# Substitutions in a nanobody against a Paenibacillus DUF3888 protein

The surface covered by the binder on this target, a DUF3888 domain-containing protein from Paenibacillus, was built largely from strands. It took in a strand near the N-terminus, the start of the following helix, and a loop leading into further strands, with nonpolar and charged side chains lying side by side.

Target sequence: MHCTATLSPKISDAITGYYGEPRLYGLYDAEILNIDRLFEGSFYFRVKVLVKTFVGAHNPPYGNEIITLSVSALGVSVDHFEHRKG

The binder was a 126-residue nanobody with this starting sequence: QVQLVESGGGLVQAGGSLRLSCAASGNISSNYFYGWYRQTPGSQRELVATIARGSKYGAGNTNYVDSVKGRFTISGDNAKNTVYLQMSSLKPEDTAVYYCNLIQLIVGDLELPDYWGQGTQVTVSS

Residues are numbered sequentially along each chain, without an antibody numbering scheme. Every structure was computed, and every binding outcome was inferred from those structures without measurement. Each variant was made from the best design so far, called the current lead. The starting design, which was the first lead, had no reliable placement on the target.

## Y115P

Predicted binding was examined for Y115P, in CDR3, and the result was a loss relative to the current lead. Proline removed an aromatic ring and restricted the backbone, but neither design docked convincingly, so contacts could not explain the loss.

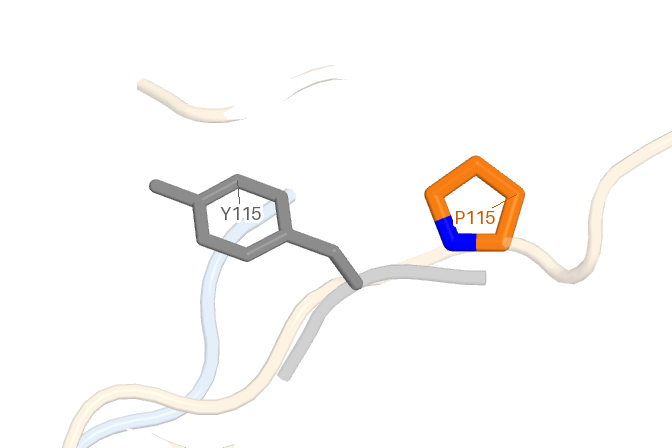
Y115P, with the old binder laid onto the new pose, the old side chain gray and the new orange; target residues, blue in other close-ups, are too distant to be drawn. Only one of the repeated predictions is pictured each time, with dashes for its possible hydrogen bonds; the discussion ignores those that don't recur across predictions.

## N31D

The N31D variant was set against the current lead, and its predicted binding was inferior. A neutral amide in CDR1 became a negatively charged group of similar size, whose partners were unknown because the pose remained uncertain.

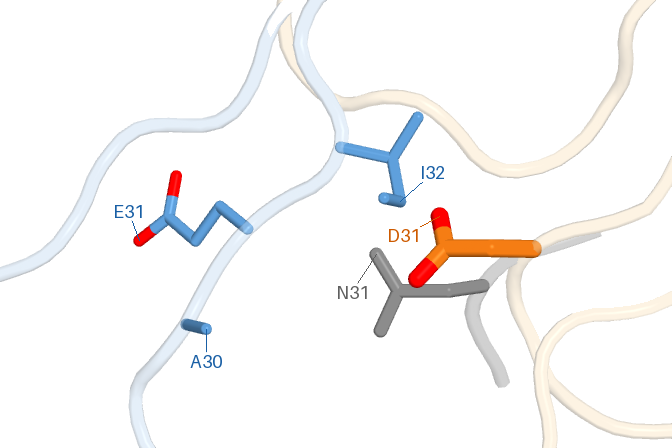
N31D with target residues A30, E31 and I32.

## V107F

Engineered into the current lead, V107F loosened predicted binding. This CDR3 position gained a bulky aromatic ring, but no dependable pose emerged to show why it fared worse.

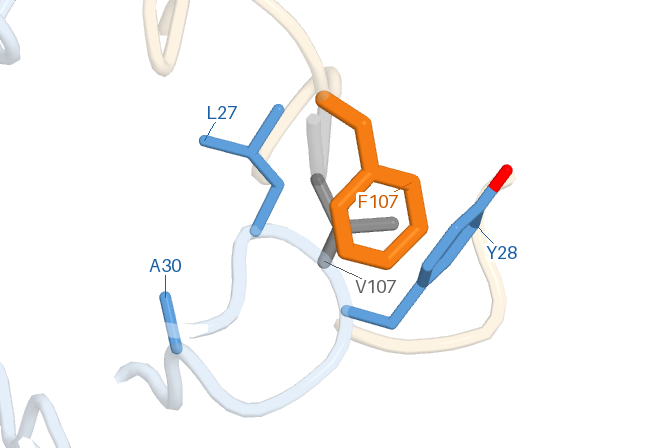
V107F with target residues L27, Y28 and A30.

## Y57F

Y57F made no real difference to predicted binding and was not kept. With the hydroxyl removed from this CDR2 ring, the variant could be placed on the target, where F57 rested against target L33.

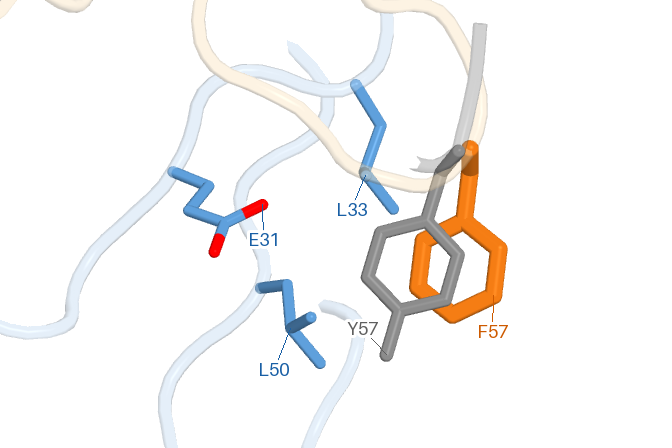
Y57F with target residues E31, L33 and L50.

## S55G

If tested, S55G would be expected to come out about level with the current lead. This variant also acquired a pose, but its CDR2 glycine only grazed target E31 and I32. The lead kept its serine.

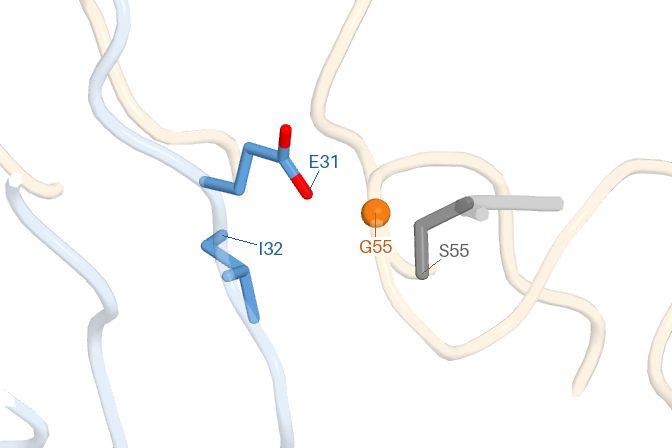
S55G with target residues E31 and I32.

## Y115L

For Y115L, the computed result was a loss in binding relative to the current lead. Leucine, like proline, had not made up for this CDR3 tyrosine. The ring or its hydroxyl may have mattered, although no trustworthy pose supported that inference.

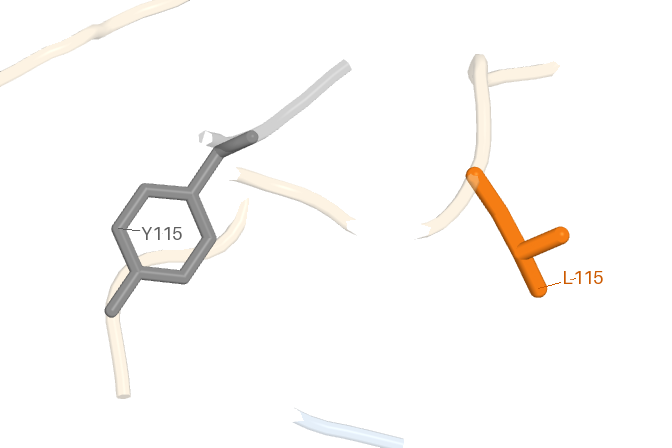
Y115L, with the old binder laid onto the new pose and no target residue near enough to draw.

## L110Q

Set against the current lead, L110Q was inferior in predicted binding. A nonpolar CDR3 side chain became a polar amide, but the binder's placement stayed unresolved and offered no explanation.

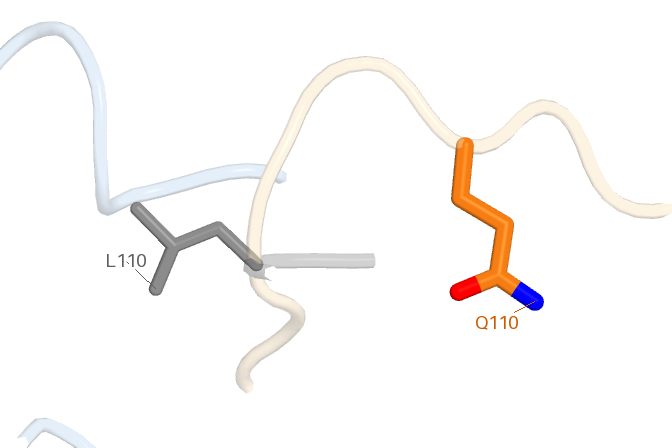
L110Q, with the old binder laid onto the new pose and no target residue within drawing range.

## P113E

Introduced into the current lead, P113E greatly tightened predicted binding, and the variant became the new lead. The previously unplaced binder now had a defined pose, with E113 in CDR3 lying against target T4.

On either side, binder L112 and D114 formed backbone hydrogen bonds with target A5 and C3, as paired strands do. Proline has a constrained backbone and no amide hydrogen, so its removal plausibly let this stretch line up along the target's N-terminal strand.

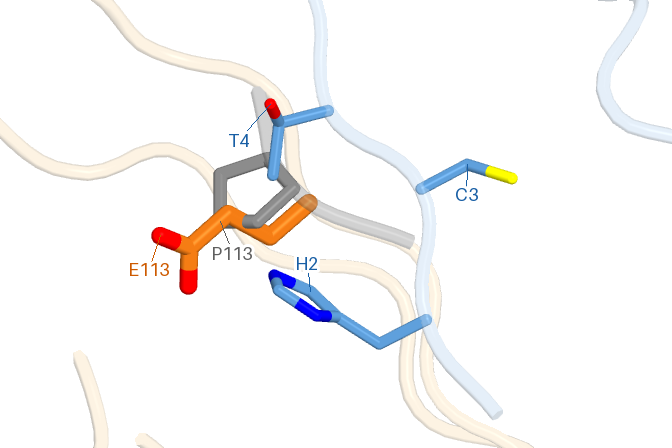
P113E with target residues H2, C3 and T4.

## E113F

E113F made the nanobody bind worse in the prediction, so glutamate stayed. Phenylalanine kept the contact with target T4 and reached target H2, while the backbone of binder L112 gained a hydrogen bond to T4. These additions did not explain the loss, though the position may have suited a polar side chain better than a large hydrophobic one.

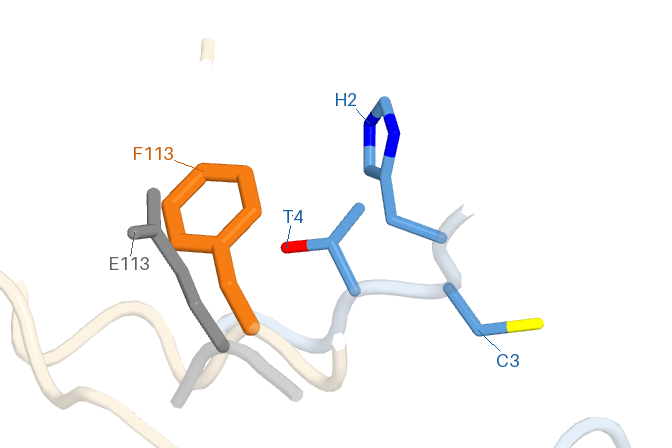
E113F with target residues H2, C3 and T4.

## D114Y

D114Y was predicted to come out behind the current lead. In CDR3, tyrosine preserved the aspartate's backbone hydrogen bond with target C3 and its packing against target F43 and F45, but gave up the salt bridge to target R37.

Binder Q44 also lost contact with target F39, and binder D109 lost its backbone hydrogen bond to target S8. New packing, by Y114 on target C3 and binder Y37 on target R37, apparently could not replace these interactions and the charge pair.

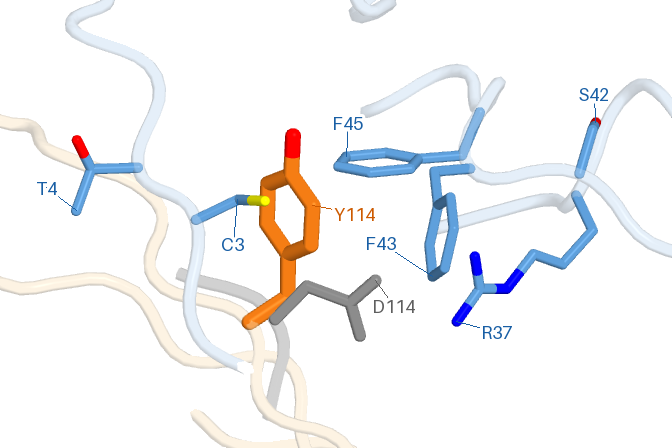
D114Y with target residues including C3, R37, F43 and F45.

## G108L

Predicted binding was examined for G108L, and the result was approximate parity with the current lead, which was retained. The CDR3 glycine had brushed target L27 and Y28, and leucine merely brushed L27, so its bulk found little use. Binder V107 gained contact with target L27, while binder K56 lost a salt bridge to target E31.

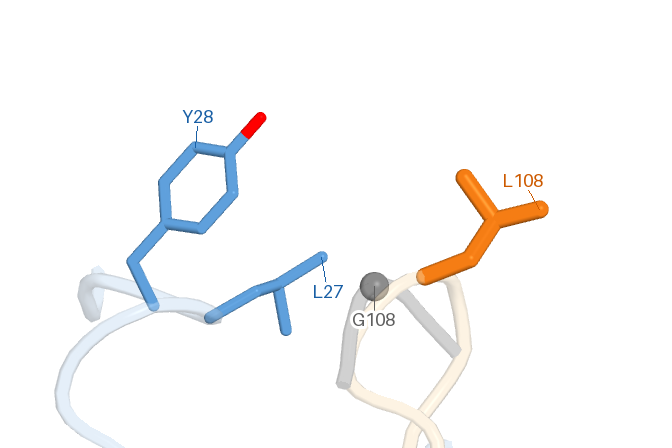
G108L with target residues L27 and Y28.

## N101I

Compared with the current lead, N101I showed inferior predicted binding. The asparagine, at the base of CDR3, had hydrogen-bonded to target R37, whereas isoleucine found no lasting partner. Losing that polar contact was a likely cost, although binder Q44 also left target F39 and binder K56 lost its salt bridge to target E31.

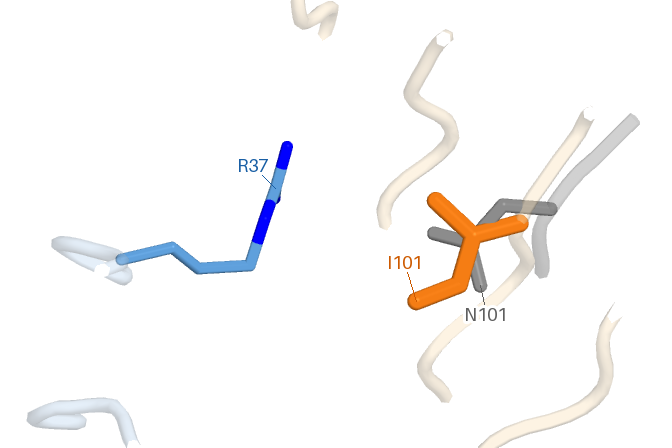
N101I with target residue R37.

## L110Q in the P113E background

Engineered into the current lead, L110Q tightened predicted binding and was carried forward. Leucine had lain against target S8, Y25 and L27. Glutamine kept the backbone hydrogen bond with target L7, packed against target L7, S8 and I11, and added a hydrogen bond to the backbone of target L27, which a leucine side chain cannot make.

Elsewhere, binder Y37 met target R37 and binder L105 met target A30, although binder K56 approached the like-charged target K52. The same substitution had hurt the starting design, suggesting that the amide paid off only once CDR3 was seated.

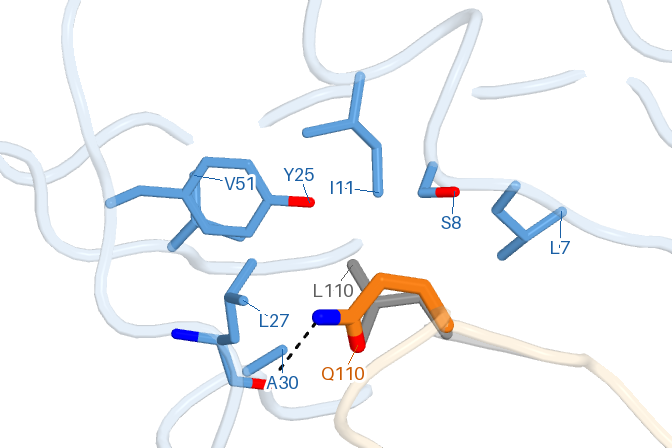
L110Q with target residues including L7, S8, I11, Y25 and L27.

## E111V/D114E

Together, E111V/D114E made the nanobody bind better in the prediction, and both CDR3 substitutions joined the lead. Valine lost the glutamate's hydrogen bond to target T4 but still rested against it. E114 retained the backbone bond with target C3, the salt bridge to target R37 and contact with target F43, while releasing target F45.

Binder Y37 and R45 lost packing on target R37 and G41, respectively, and binder K56 was no longer near target K52. Valine's preference for strands, glutamate's longer reach or reduced repulsion could have helped, but neither substitution was tried alone.

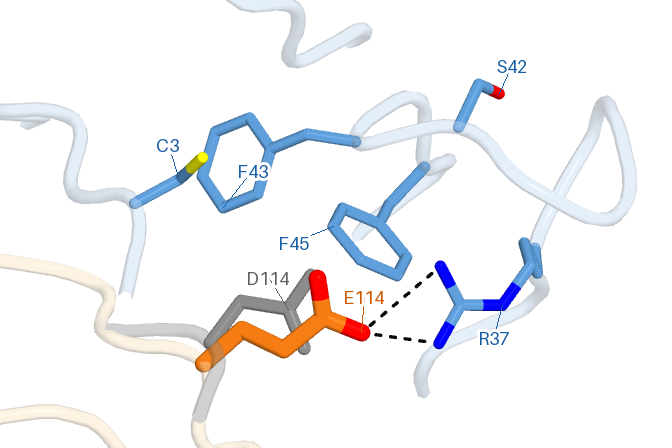
D114E with target residues C3, R37, S42, F43 and F45.

## N31Y

If tested, N31Y would be expected to fall far behind the current lead. The CDR1 asparagine had hydrogen-bonded to the backbone of target A30 and I32 while lying against target E31. With tyrosine, the binder could no longer be placed reliably. Considered alongside N31D, this suggested a need for a small, neutral amide, which can donate hydrogen bonds without crowding the site.

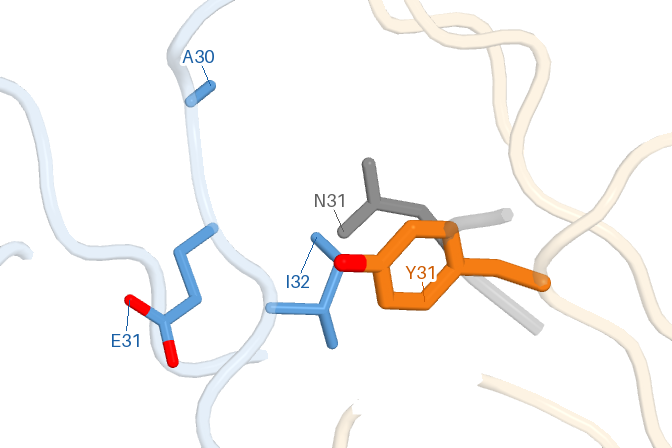
N31Y with target residues A30, E31 and I32.

## N101S/G108S

For N101S/G108S, the computed result was a large loss in binding relative to the current lead. Binder N101 had only skimmed target R37 in this lead, and serine made no stable contact. Binder G108 had by now formed a backbone hydrogen bond with target L27, which serine reduced to a glancing touch. Binder V107 lost target A30, and binder Q110 shifted its packing from target I11 to L27.

Glycine's flexibility may have supported that backbone bond, which was absent from the earlier lead that tolerated G108L. The loss could not, however, be assigned to either serine alone.

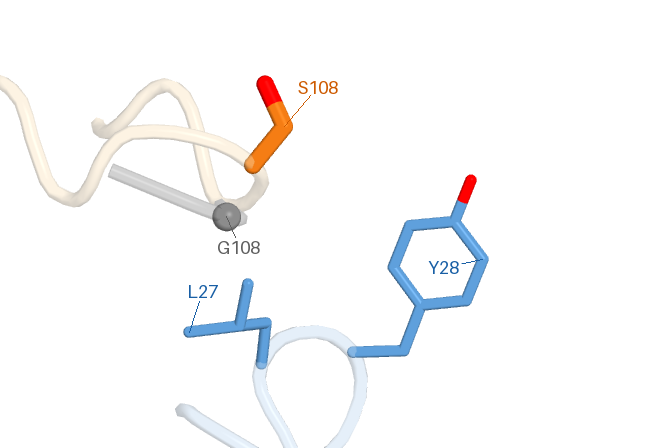
G108S with target residues L27 and Y28.

## A52L

The A52L variant was set against the current lead, and its predicted binding was superior, making it the new lead. The CDR2 alanine had made no persistent contact, whereas leucine reached target I32 and L33. Binder N31 also gained packing on target I32, and binder Y57 on target L50. The longer side chain probably filled unused space over a nonpolar patch.

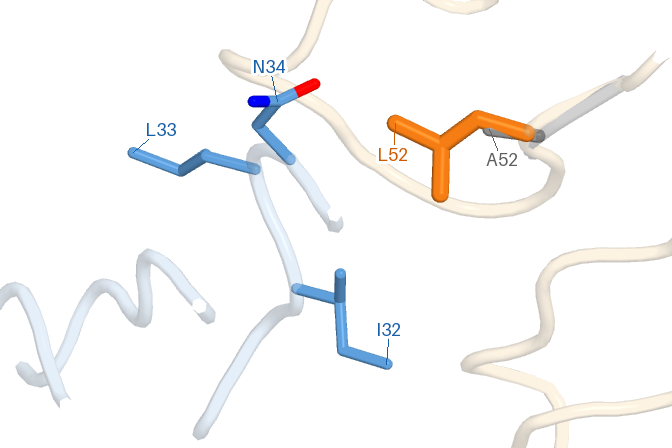
A52L with target residues I32, L33 and N34.

## L112K

Introduced into the current lead, L112K greatly loosened predicted binding. The CDR3 leucine had nestled against target L7 and V71 while its backbone paired with target A5, and lysine left no credible pose. Placing a charge among those hydrophobic side chains was probably costly enough to disrupt the strand pairing.

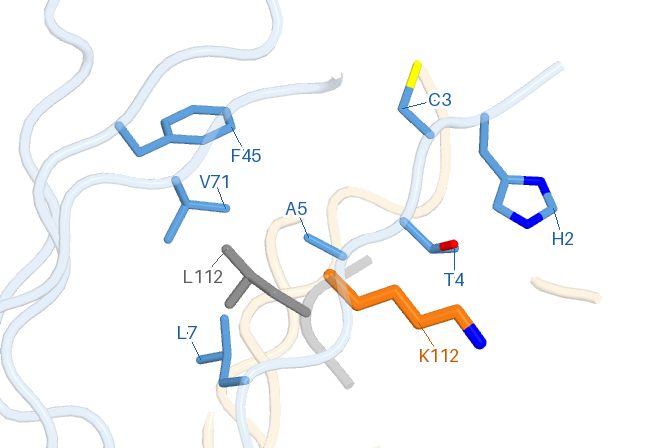
L112K laid onto the earlier design's pose, with target residues including A5, L7 and V71.

## V107N/V111H

V107N/V111H made the nanobody bind worse in the prediction and was not kept. In CDR3, N107 preserved valine's contacts with target Y28 and A30, added hydrogen bonds to their backbones and reached target L27. H111 lay against target T6, whereas valine had touched T4.

Binder D109 gained contact with target T6 and a backbone bond with target S8. Binder Q110 gained a hydrogen bond to target Y25 but lost packing on target L7 and S8. That lost packing, or the cost of stripping water from polar groups, may have outweighed the new bonds, but the two substitutions were not separated.

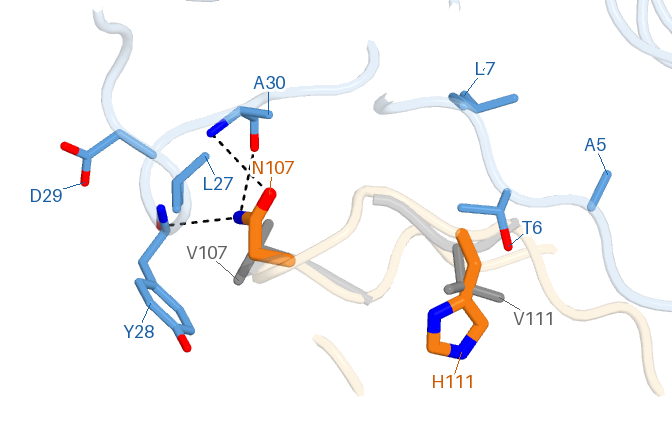
V107N/V111H with target residues including T6, L7, L27, Y28 and A30.

## The resulting design

The best design carried A52L/L110Q/E111V/P113E/D114E. It had a confidently modelled interface and was predicted to bind far better than the starting nanobody.

Final sequence: QVQLVESGGGLVQAGGSLRLSCAASGNISSNYFYGWYRQTPGSQRELVATILRGSKYGAGNTNYVDSVKGRFTISGDNAKNTVYLQMSSLKPEDTAVYYCNLIQLIVGDQVLEEYWGQGTQVTVSS

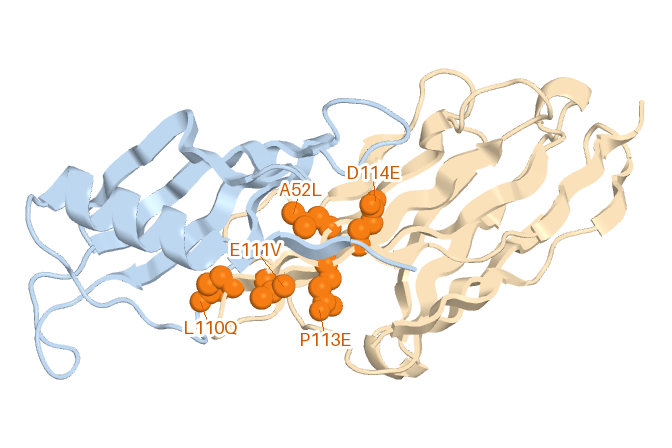
The whole final complex, with the target pale blue, the binder pale orange and the side chains that differ from the start as orange spheres.

## What the target wanted from a binder

The predictions favored a CDR3 that ran along the target's N-terminal strand, with binder Q110, L112 and E114 bonded backbone to backbone with target L7, A5 and C3. Along this binder segment, they preferred glutamine at 110 once the loop was seated, hydrophobic leucine at 112, glutamate at 113, and an acidic residue at 114 facing target R37. Valine at 111 was supported only together with D114E.

On the neighboring surface, they favored a small neutral amide at binder 31 for the backbone of target A30 and I32, and leucine at binder 52 for target I32 and L33. They also favored keeping binder N101 near target R37, V107 against target Y28 and A30, Y115 against target H2 and, less certainly, G108 beside target L27.

The binder changes to avoid, on these predictions, were proline or phenylalanine at 113, lysine at 112, loss of the negative charge at 114, and an aromatic or acidic residue at 31.